Antibody swaps against a Pseudopedobacter lipase helper protein

The surface covered here is mostly helical, mixing charged and hydrophobic side chains, with loop segments alongside. It belongs to a Pseudopedobacter lipase helper protein, possibly just one domain of it. Every structure and binding effect below is computed, not measured.

Target sequence: MKRFFVTASLAMGLLMSAYAQDQKPAVKIPYYSQEFLDELKATPEQKAAINKLMDDFKAESKKVKANTALSEDEKKAEIAKLTKDRTAAYYKVLNEEQNQYIKTKRKQLATEATQTN

Starting antibody Fv: VH: DVQLQESGPSLVKPSQTLSLTCSVTGDSITDDYWSWIRKFPGNRLEYMGYVEYDGDTDYNPSLKSRISITRDTSKNQYYLDLNSVTTEDTATYYCANKLLDYWGQGTLVTVSA VL: DIVLTQSPATLSVTPGNSVSLSCRASQSVRILVHWYQQKSHESPRLLIKAASIRASGIPSRFSGSGSGTDFTLSINSVETEDFGMYFCQQDYGGQITFGGGTKLEIK

A model of the two together, with the target as the first chain:
Amino acid sequence: MKRFFVTASLAMGLLMSAYAQDQKPAVKIPYYSQEFLDELKATPEQKAAINKLMDDFKAESKKVKANTALSEDEKKAEIAKLTKDRTAAYYKVLNEEQNQYIKTKRKQLATEATQTN
Amino acid sequence: DVQLQESGPSLVKPSQTLSLTCSVTGDSITDDYWSWIRKFPGNRLEYMGYVEYDGDTDYNPSLKSRISITRDTSKNQYYLDLNSVTTEDTATYYCANKLLDYWGQGTLVTVSA
Amino acid sequence: DIVLTQSPATLSVTPGNSVSLSCRASQSVRILVHWYQQKSHESPRLLIKAASIRASGIPSRFSGSGSGTDFTLSINSVETEDFGMYFCQQDYGGQITFGGGTKLEIK
């Protein structure tokens, strides 16, 4: 009984330590900044649509937070749905080349963060 | 670049499970959300559900008791299982990414005794 | 469920003329309406996303407009390759639904 608990605790400690190192904060991409939208070569129409996605998200989130019929857990769940919808819409507004650029940039930043550790 | 291709039986008997495979090339299935859509006779489209990059699913409520969408990342494939089919499940089935900008060719599945 | 109602169900047009297709949502979907073309024996093709953004490779004769509940797909100077089915689709609030379609046919 004790022998199994000690062995399991040690294994969990090693996994958590390695996991924590692998989960070091990556460099954030400022998805909604004008600088990044320029880097993507976003068109004026794409910029307007992305700005509206953020404005709509803020308005909807404010309504959820103000809704007294929802518990705090229900508010968190609704905000998560809004975030998922906004994220999906963001990539839908972009074209394939712009989406591929983001995928490549994420991979490069993740690799650079690992190497600089 | 991304290509999707449906495969599976074209004929399924009522009360059986309809099982389809989507093979994805040109992208890893862990980098997107992957969907099933069907088109009934008469041109009505129905979104069936998706599987997320981490394996979580979200299903059309009308199908929730009968549908399962799974994936195999080692084969770069994802799957549709639809249980207890009836003739009303006769449709052309499409796989697609969640953004619906990449579609497979579609496969007609007929449910008939 | 959010219902998308497309009108007209069938639209007959002589090539070279312009048309507008309507999609009306049962409640506001903001700008989250997308348009697809489906020709016979083909998969749906994304034309317009987020109400007004042309998808990659879509000719400029296709344009979209609207927000809230009323959306329009416009085709200026229809070409013979444009005949087929047109569907609107919304993805507001995580629930995805399609309109019933408009058939564009030669007059």

Numbering is sequential along each chain. Binder residues are marked VH or VL, and unmarked residues are the target's. The model cannot place the starting design with confidence. Each round builds on the best design so far and is compared with it.

1. What does VL R30T/G93L do? It brings a large predicted gain, and both swaps are kept. A defined pose appears, with VL Thr30 against Asp56 and Glu60. VL Leu93 lies on Lys81 and Leu82, its backbone hydrogen-bonding to Asp85. Leucine plausibly supplies nonpolar surface that glycine lacks, but neither swap can take sole credit.

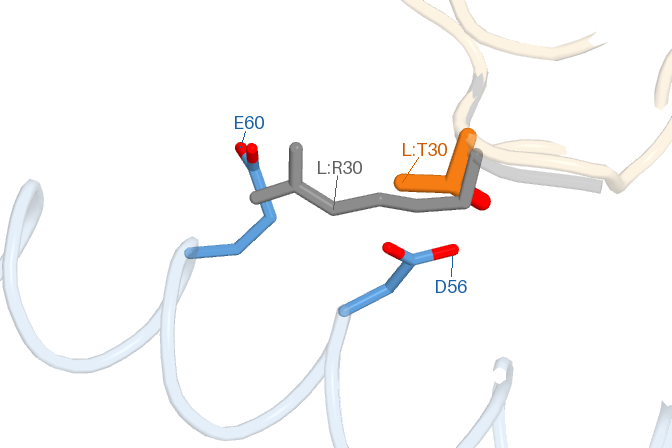
VL R30T near Asp56 and Glu60, with the old side chain gray, the new one orange and target residues blue. The close-ups each come from a single predicted structure, whose polar contacts are dashed; the text follows the consensus of the predictions, so the two can differ.

2. How does VH D56N with VL I31V fare? It ranks far lower, with no reliable pose. VH Asp56 has no lasting contact to lose, whereas VL Ile31 rests against Ala49, Lys52 and Leu53. The shorter valine may fill that patch less well.

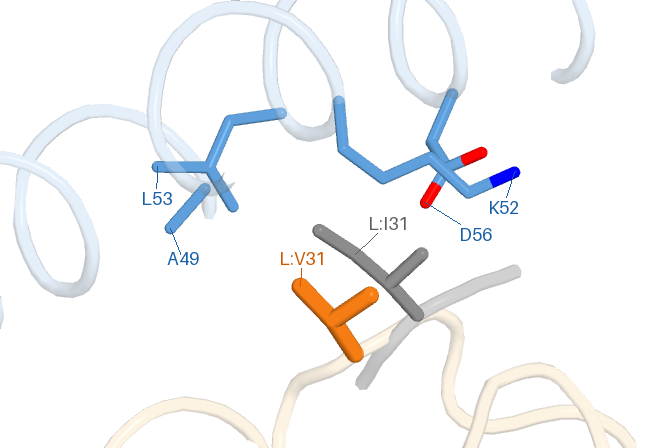
VL I31V beside Ala49, Lys52, Leu53 and Asp56.

3. What follows from VL D91K/L93Y? The variant is much less likely to bind, by the model, which cannot settle its position. VL Asp91 only grazes Asp85, and VL Leu93 sits on Lys81 and Leu82. Either the charge reversal or the bulkier ring could be responsible.

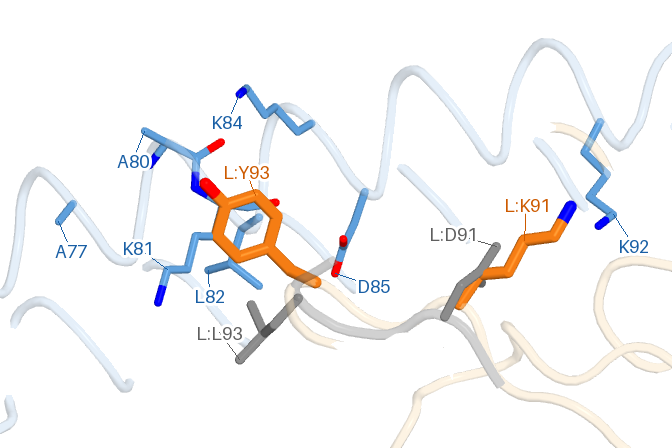
VL D91K/L93Y laid onto the earlier pose, near Lys81, Leu82 and Asp85.

4. Does VL L32I/K49L help or hurt? It is expected to hurt badly, and the pose becomes uncertain. VL Leu32 leans on Asp85, while the framework residue VL Lys49 hydrogen-bonds to the backbone of Lys92 and Leu94. A leucine side chain cannot donate those bonds, a likely cost.

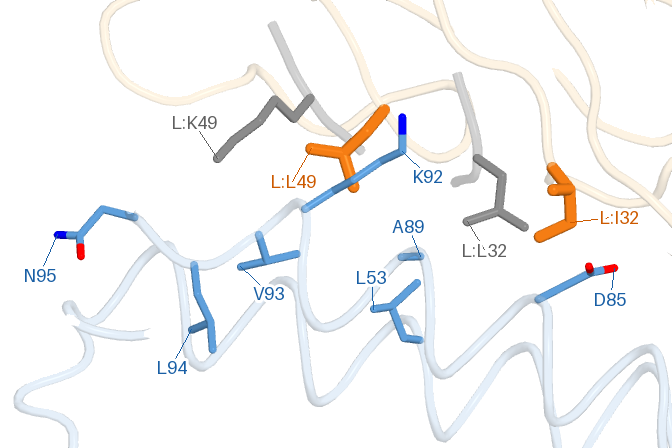
VL L32I/K49L near Asp85, Lys92 and Leu94.

5. Where does VH S28W with VL I31H rank? Far lower, without a trustworthy pose. VH Ser28 makes no consistent contact. A polar histidine ring may fit poorly where VL Ile31 meets Ala49, Lys52 and Leu53, although the tryptophan could also interfere.

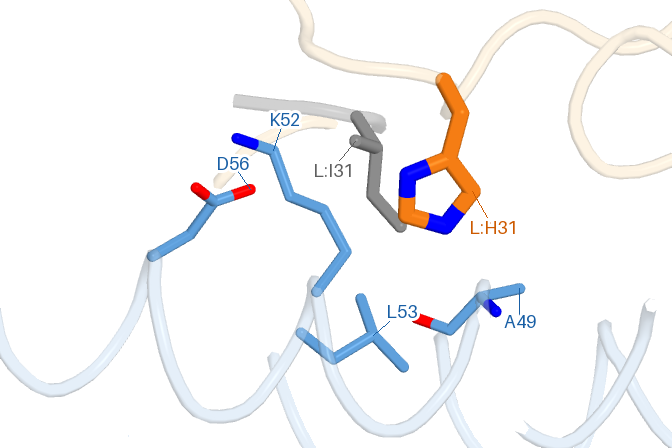
VL I31H beside Ala49, Lys52, Leu53 and Asp56.

6. What happens with VH D31S/Y53S? The prediction is about level, and the swaps are not kept. VH Asp31 gives up contacts with Met16 and Ser17, and VH Tyr53 with Met16 and Ala20. Neither serine engages the target, but as the binder moves, VH Leu99 reaches Lys92, perhaps offsetting the losses.

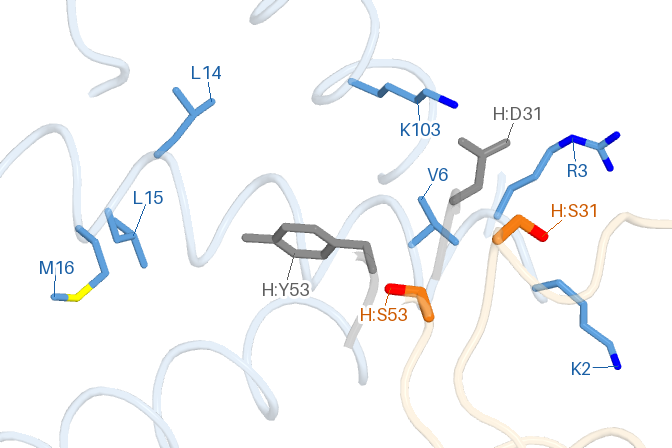
VH D31S/Y53S near Leu14, Leu15, Met16 and Lys103.

7. What about VH Y33D/Y53S with VL I53L? This comes out ahead in the prediction, and all three are carried forward. The tyrosines' contacts with Met16, Tyr19 and Ala20 give way to polar bonds: VH Asp33 to Ser17, and both VH Asp33 and VH Ser53 to the Ala18 backbone. Small polar groups seem to suit this loop in combination, since VH Y53S brings no gain in round 6. In the adjusted pose, VH Asp32 bonds to Tyr19, and VL Leu53 trades Gln46 for Val93.

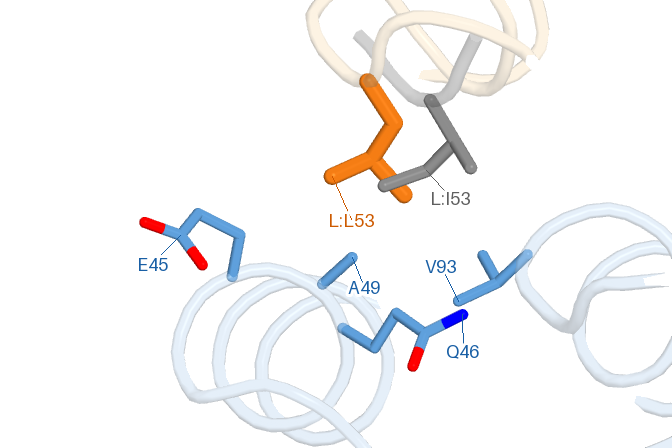
VL I53L among Glu45, Gln46, Ala49 and Val93.

8. How does VH Y50W with VL K49L/L53A compare? It is a large predicted loss. VL Leu49 still touches Lys92 and Val93 but lacks lysine's bonds to the target backbone. VL Ala53 hardly reaches Glu45, Ala49 and Val93, which leucine covers, and VH Trp50 loses tyrosine's faint contact with Lys84.

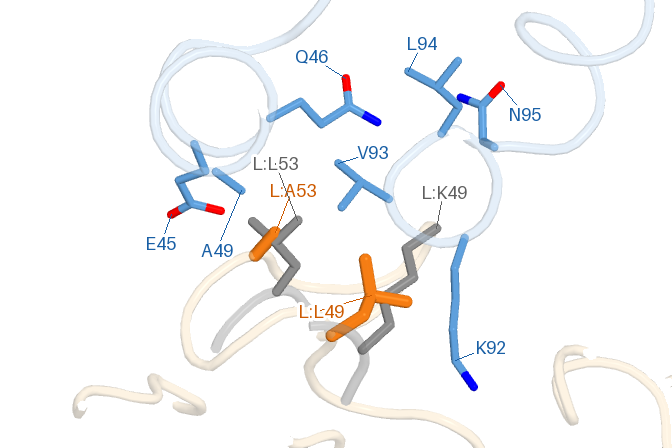
VL K49L/L53A near Glu45, Ala49, Lys92, Val93 and Leu94.

9. What comes of VH D33Y/S53Y with VL L93F? It falls far behind in the prediction. The restored tyrosines find no stable partner, and the bonds to Ser17 and Ala18 vanish. VL Phe93 spreads across Asp56, Phe57, Glu60, Leu82, Asp85 and Arg86 but lacks leucine's backbone bond to Asp85. Broader contact does not rescue this combination.

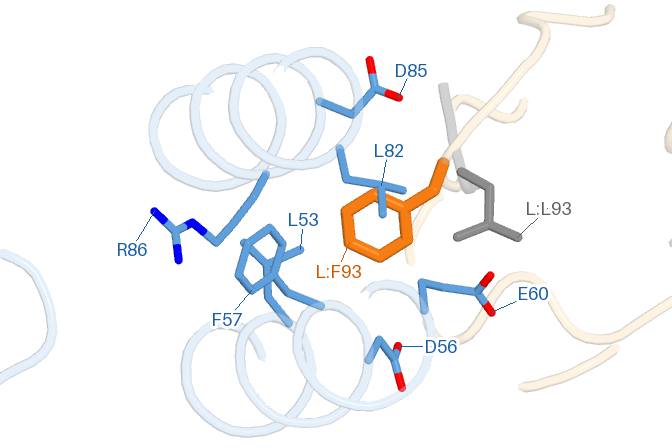
VL L93F near Asp56, Phe57, Glu60, Leu82, Asp85 and Arg86, with the old binder laid onto the new pose.

10. How does the model judge VH Y102V with VL L32E? Binding becomes much less likely. Valine cannot keep the hydrogen bond from VH Tyr102 to Glu96. VL Glu32 meets Leu53 instead of leucine's partner Asp85, possibly because like charges repel. Bonds to Ser17 and Tyr19 also go as the binder moves.

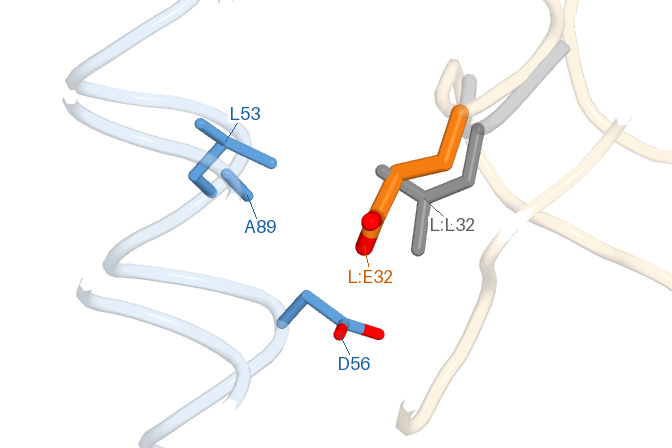
VL L32E near Leu53, Asp56 and Ala89, with the old binder laid onto the new pose.

11. What is the effect of VH D32L/Y59N? The pair ranks lower. VH Asp32 hydrogen-bonds to Tyr19 and forms a salt bridge with Lys103, and leucine can do neither. VH position 59 stays off the target either way, so the lost carboxylate is the likelier cause.

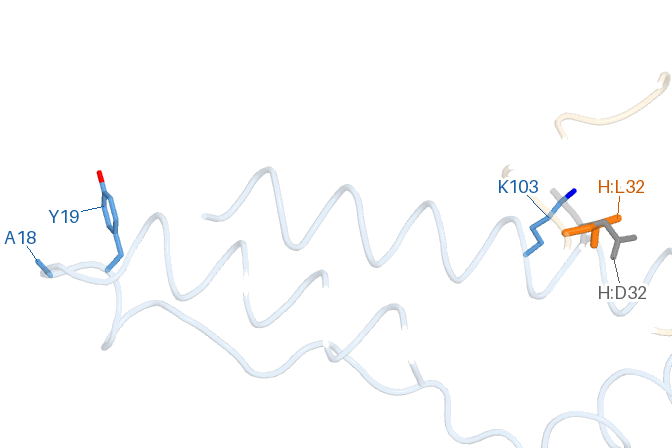
VH D32L near Ala18, Tyr19 and Lys103.

12. What does VH L99Y with VL T30A bring? A large predicted loss, in a different pose. VH Leu99 nestles against Tyr19, Tyr91 and Lys92, with a backbone bond to Lys92. Tyrosine instead bonds to Asp85 and lies along Ala88 and Lys92, suggesting that its ring does not fit the original spot. VL position 30 moves from Asp56 to Ala49.

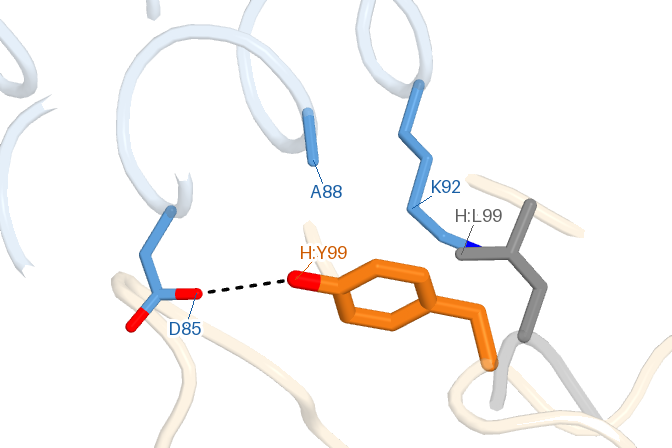
VH L99Y near Asp85, Ala88 and Lys92, with the old binder laid onto the new pose.

13. How does VH D33N with VL T30A/L53I turn out? It ranks far lower. Though similar in size to aspartate, VH Asn33 loses hold of Ser17, Ala18 and Tyr19, so the carboxylate may matter. VL Ala30 and VL Ile53 merely brush the target, leaving the blame unresolved.

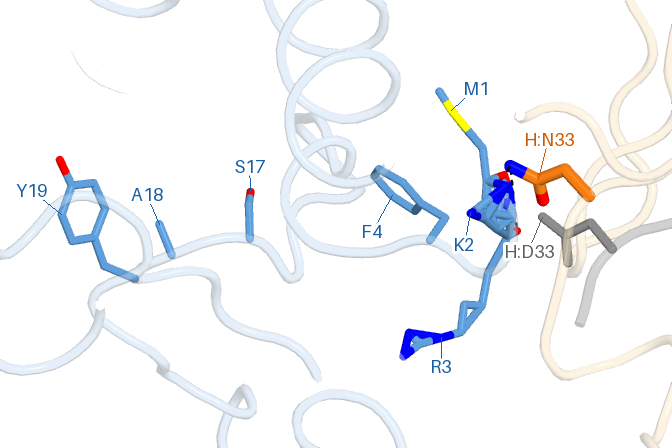
VH D33N near Ser17, Ala18 and Tyr19.

14. Is VH D58G with VL Y92R expected to help or hurt? To hurt. VL Tyr92 bonds to Glu60 and touches Leu82, whereas arginine forms salt bridges with Glu60 and Asp85. VH Gly58 drops a faint contact with Lys84. The binder also slips from Ser17 and Tyr19, which may outweigh the new charge pairs.

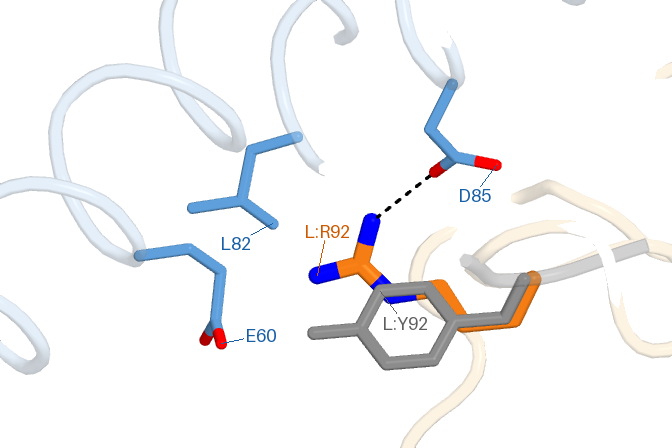
VL Y92R near Glu60, Leu82 and Asp85.

15. Where does VH D32A with VL I31V land? Far behind in the prediction, with no dependable pose. Alanine cannot make the bonds of VH Asp32 to Tyr19 and Lys103. VL Ile31, against Lys52 and Leu53, is shortened as in round 2. Either change could contribute.

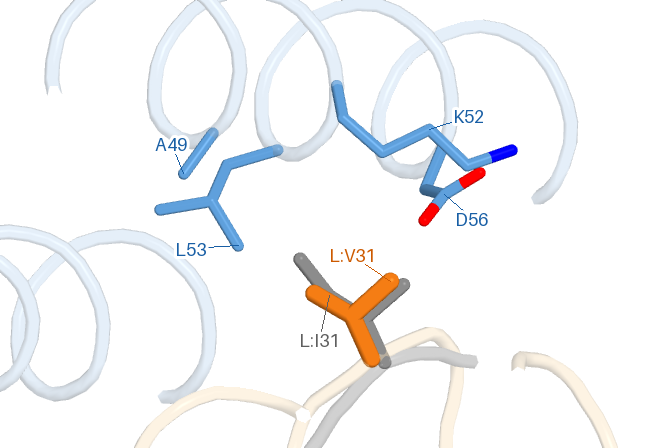
VL I31V laid onto the earlier pose, beside Ala49, Lys52, Leu53 and Asp56.

16. What results from VH D56F/N97I? The design is less likely to bind, by the model. VH position 56 exchanges a glancing contact with Met16 for one with Lys84, and VH position 97 loses its light touch on Tyr19. These contacts explain little, though bonds to Ser17 and Tyr19 disappear as the binder moves.

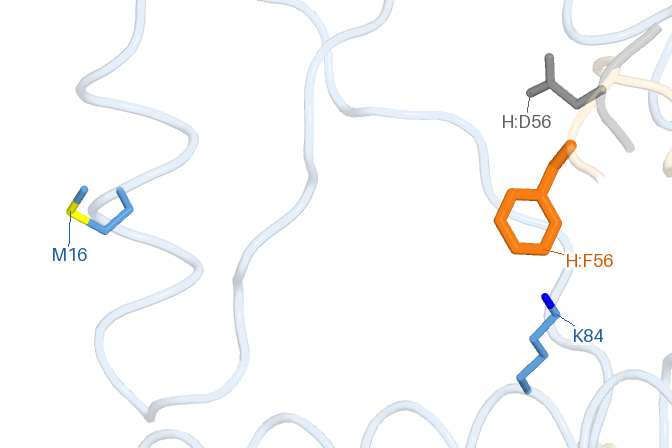
VH D56F with Met16 and Lys84.

17. How does VH L100I with VL G94A do? It gives a predicted gain, and both are kept. VH Leu100 only skims Lys92, while VH Ile100 bonds to it through the backbone. VL Ala94 preserves glycine's backbone bond to Asp85. Salt bridges appear from VH Asp58 to Lys84 and from VH Asp101 to Lys92, so the swaps may act by settling the surrounding loops.

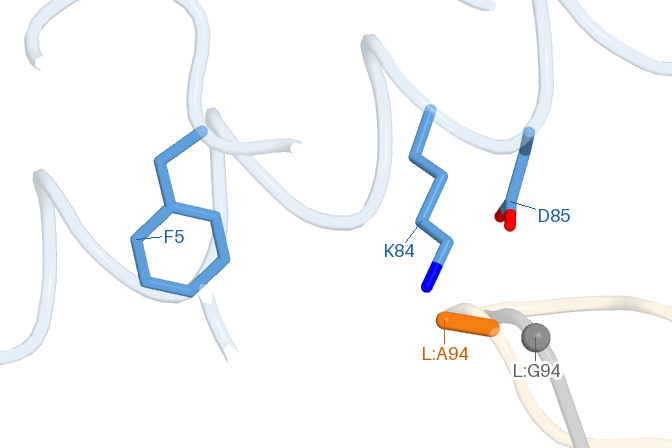
VL G94A near Lys84 and Asp85.

The round 17 design is the best overall, ranking far above the start with a confidently predicted interface. It carries VH Y33D/Y53S/L100I and VL R30T/I53L/G93L/G94A.

Final sequence: VH: DVQLQESGPSLVKPSQTLSLTCSVTGDSITDDDWSWIRKFPGNRLEYMGYVESDGDTDYNPSLKSRISITRDTSKNQYYLDLNSVTTEDTATYYCANKLIDYWGQGTLVTVSA VL: DIVLTQSPATLSVTPGNSVSLSCRASQSVTILVHWYQQKSHESPRLLIKAASLRASGIPSRFSGSGSGTDFTLSINSVETEDFGMYFCQQDYLAQITFGGGTKLEIK

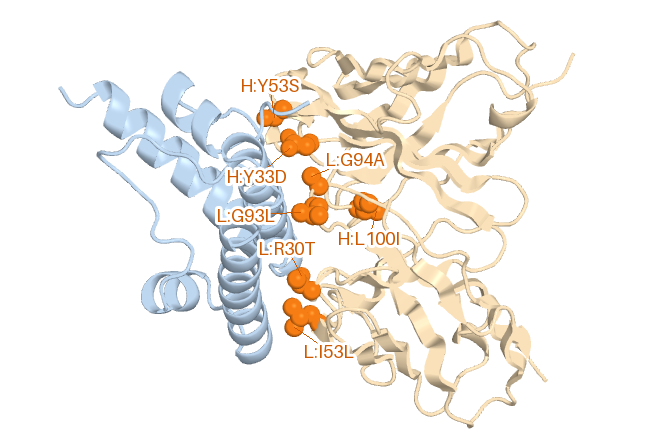
The final complex, with the target pale blue, the binder pale orange and side chains that differ from the start as orange spheres.

What does this target want from a binder? At the loop from Ser17 to Tyr19, the predictions favor small hydrogen-bonding side chains: VH Asp32, VH Asp33 and VH Ser53. Around Lys92, they favor aliphatic VH Leu99 and VH Ile100, acidic VH Asp101, and VL Lys49 bonding to the target backbone.

Along the helices, the favored design sets VL Ile31 against Lys52 and Leu53, VL Leu53 against Ala49 and Val93, and VL Leu93 against Lys81 and Leu82. VL Thr30 and VL Tyr92 meet Glu60, while VL Leu32 and the backbone of VL positions 93 and 94 hold Asp85.

The predictions disfavor variants that shrink these aliphatic side chains, put rings at VL 31, VL 93 or VH 99, place an acid at VL 32, or remove the polar groups at VH 32, VH 33 or VL 49. Because swaps always come in groups, each single-position preference remains an inference.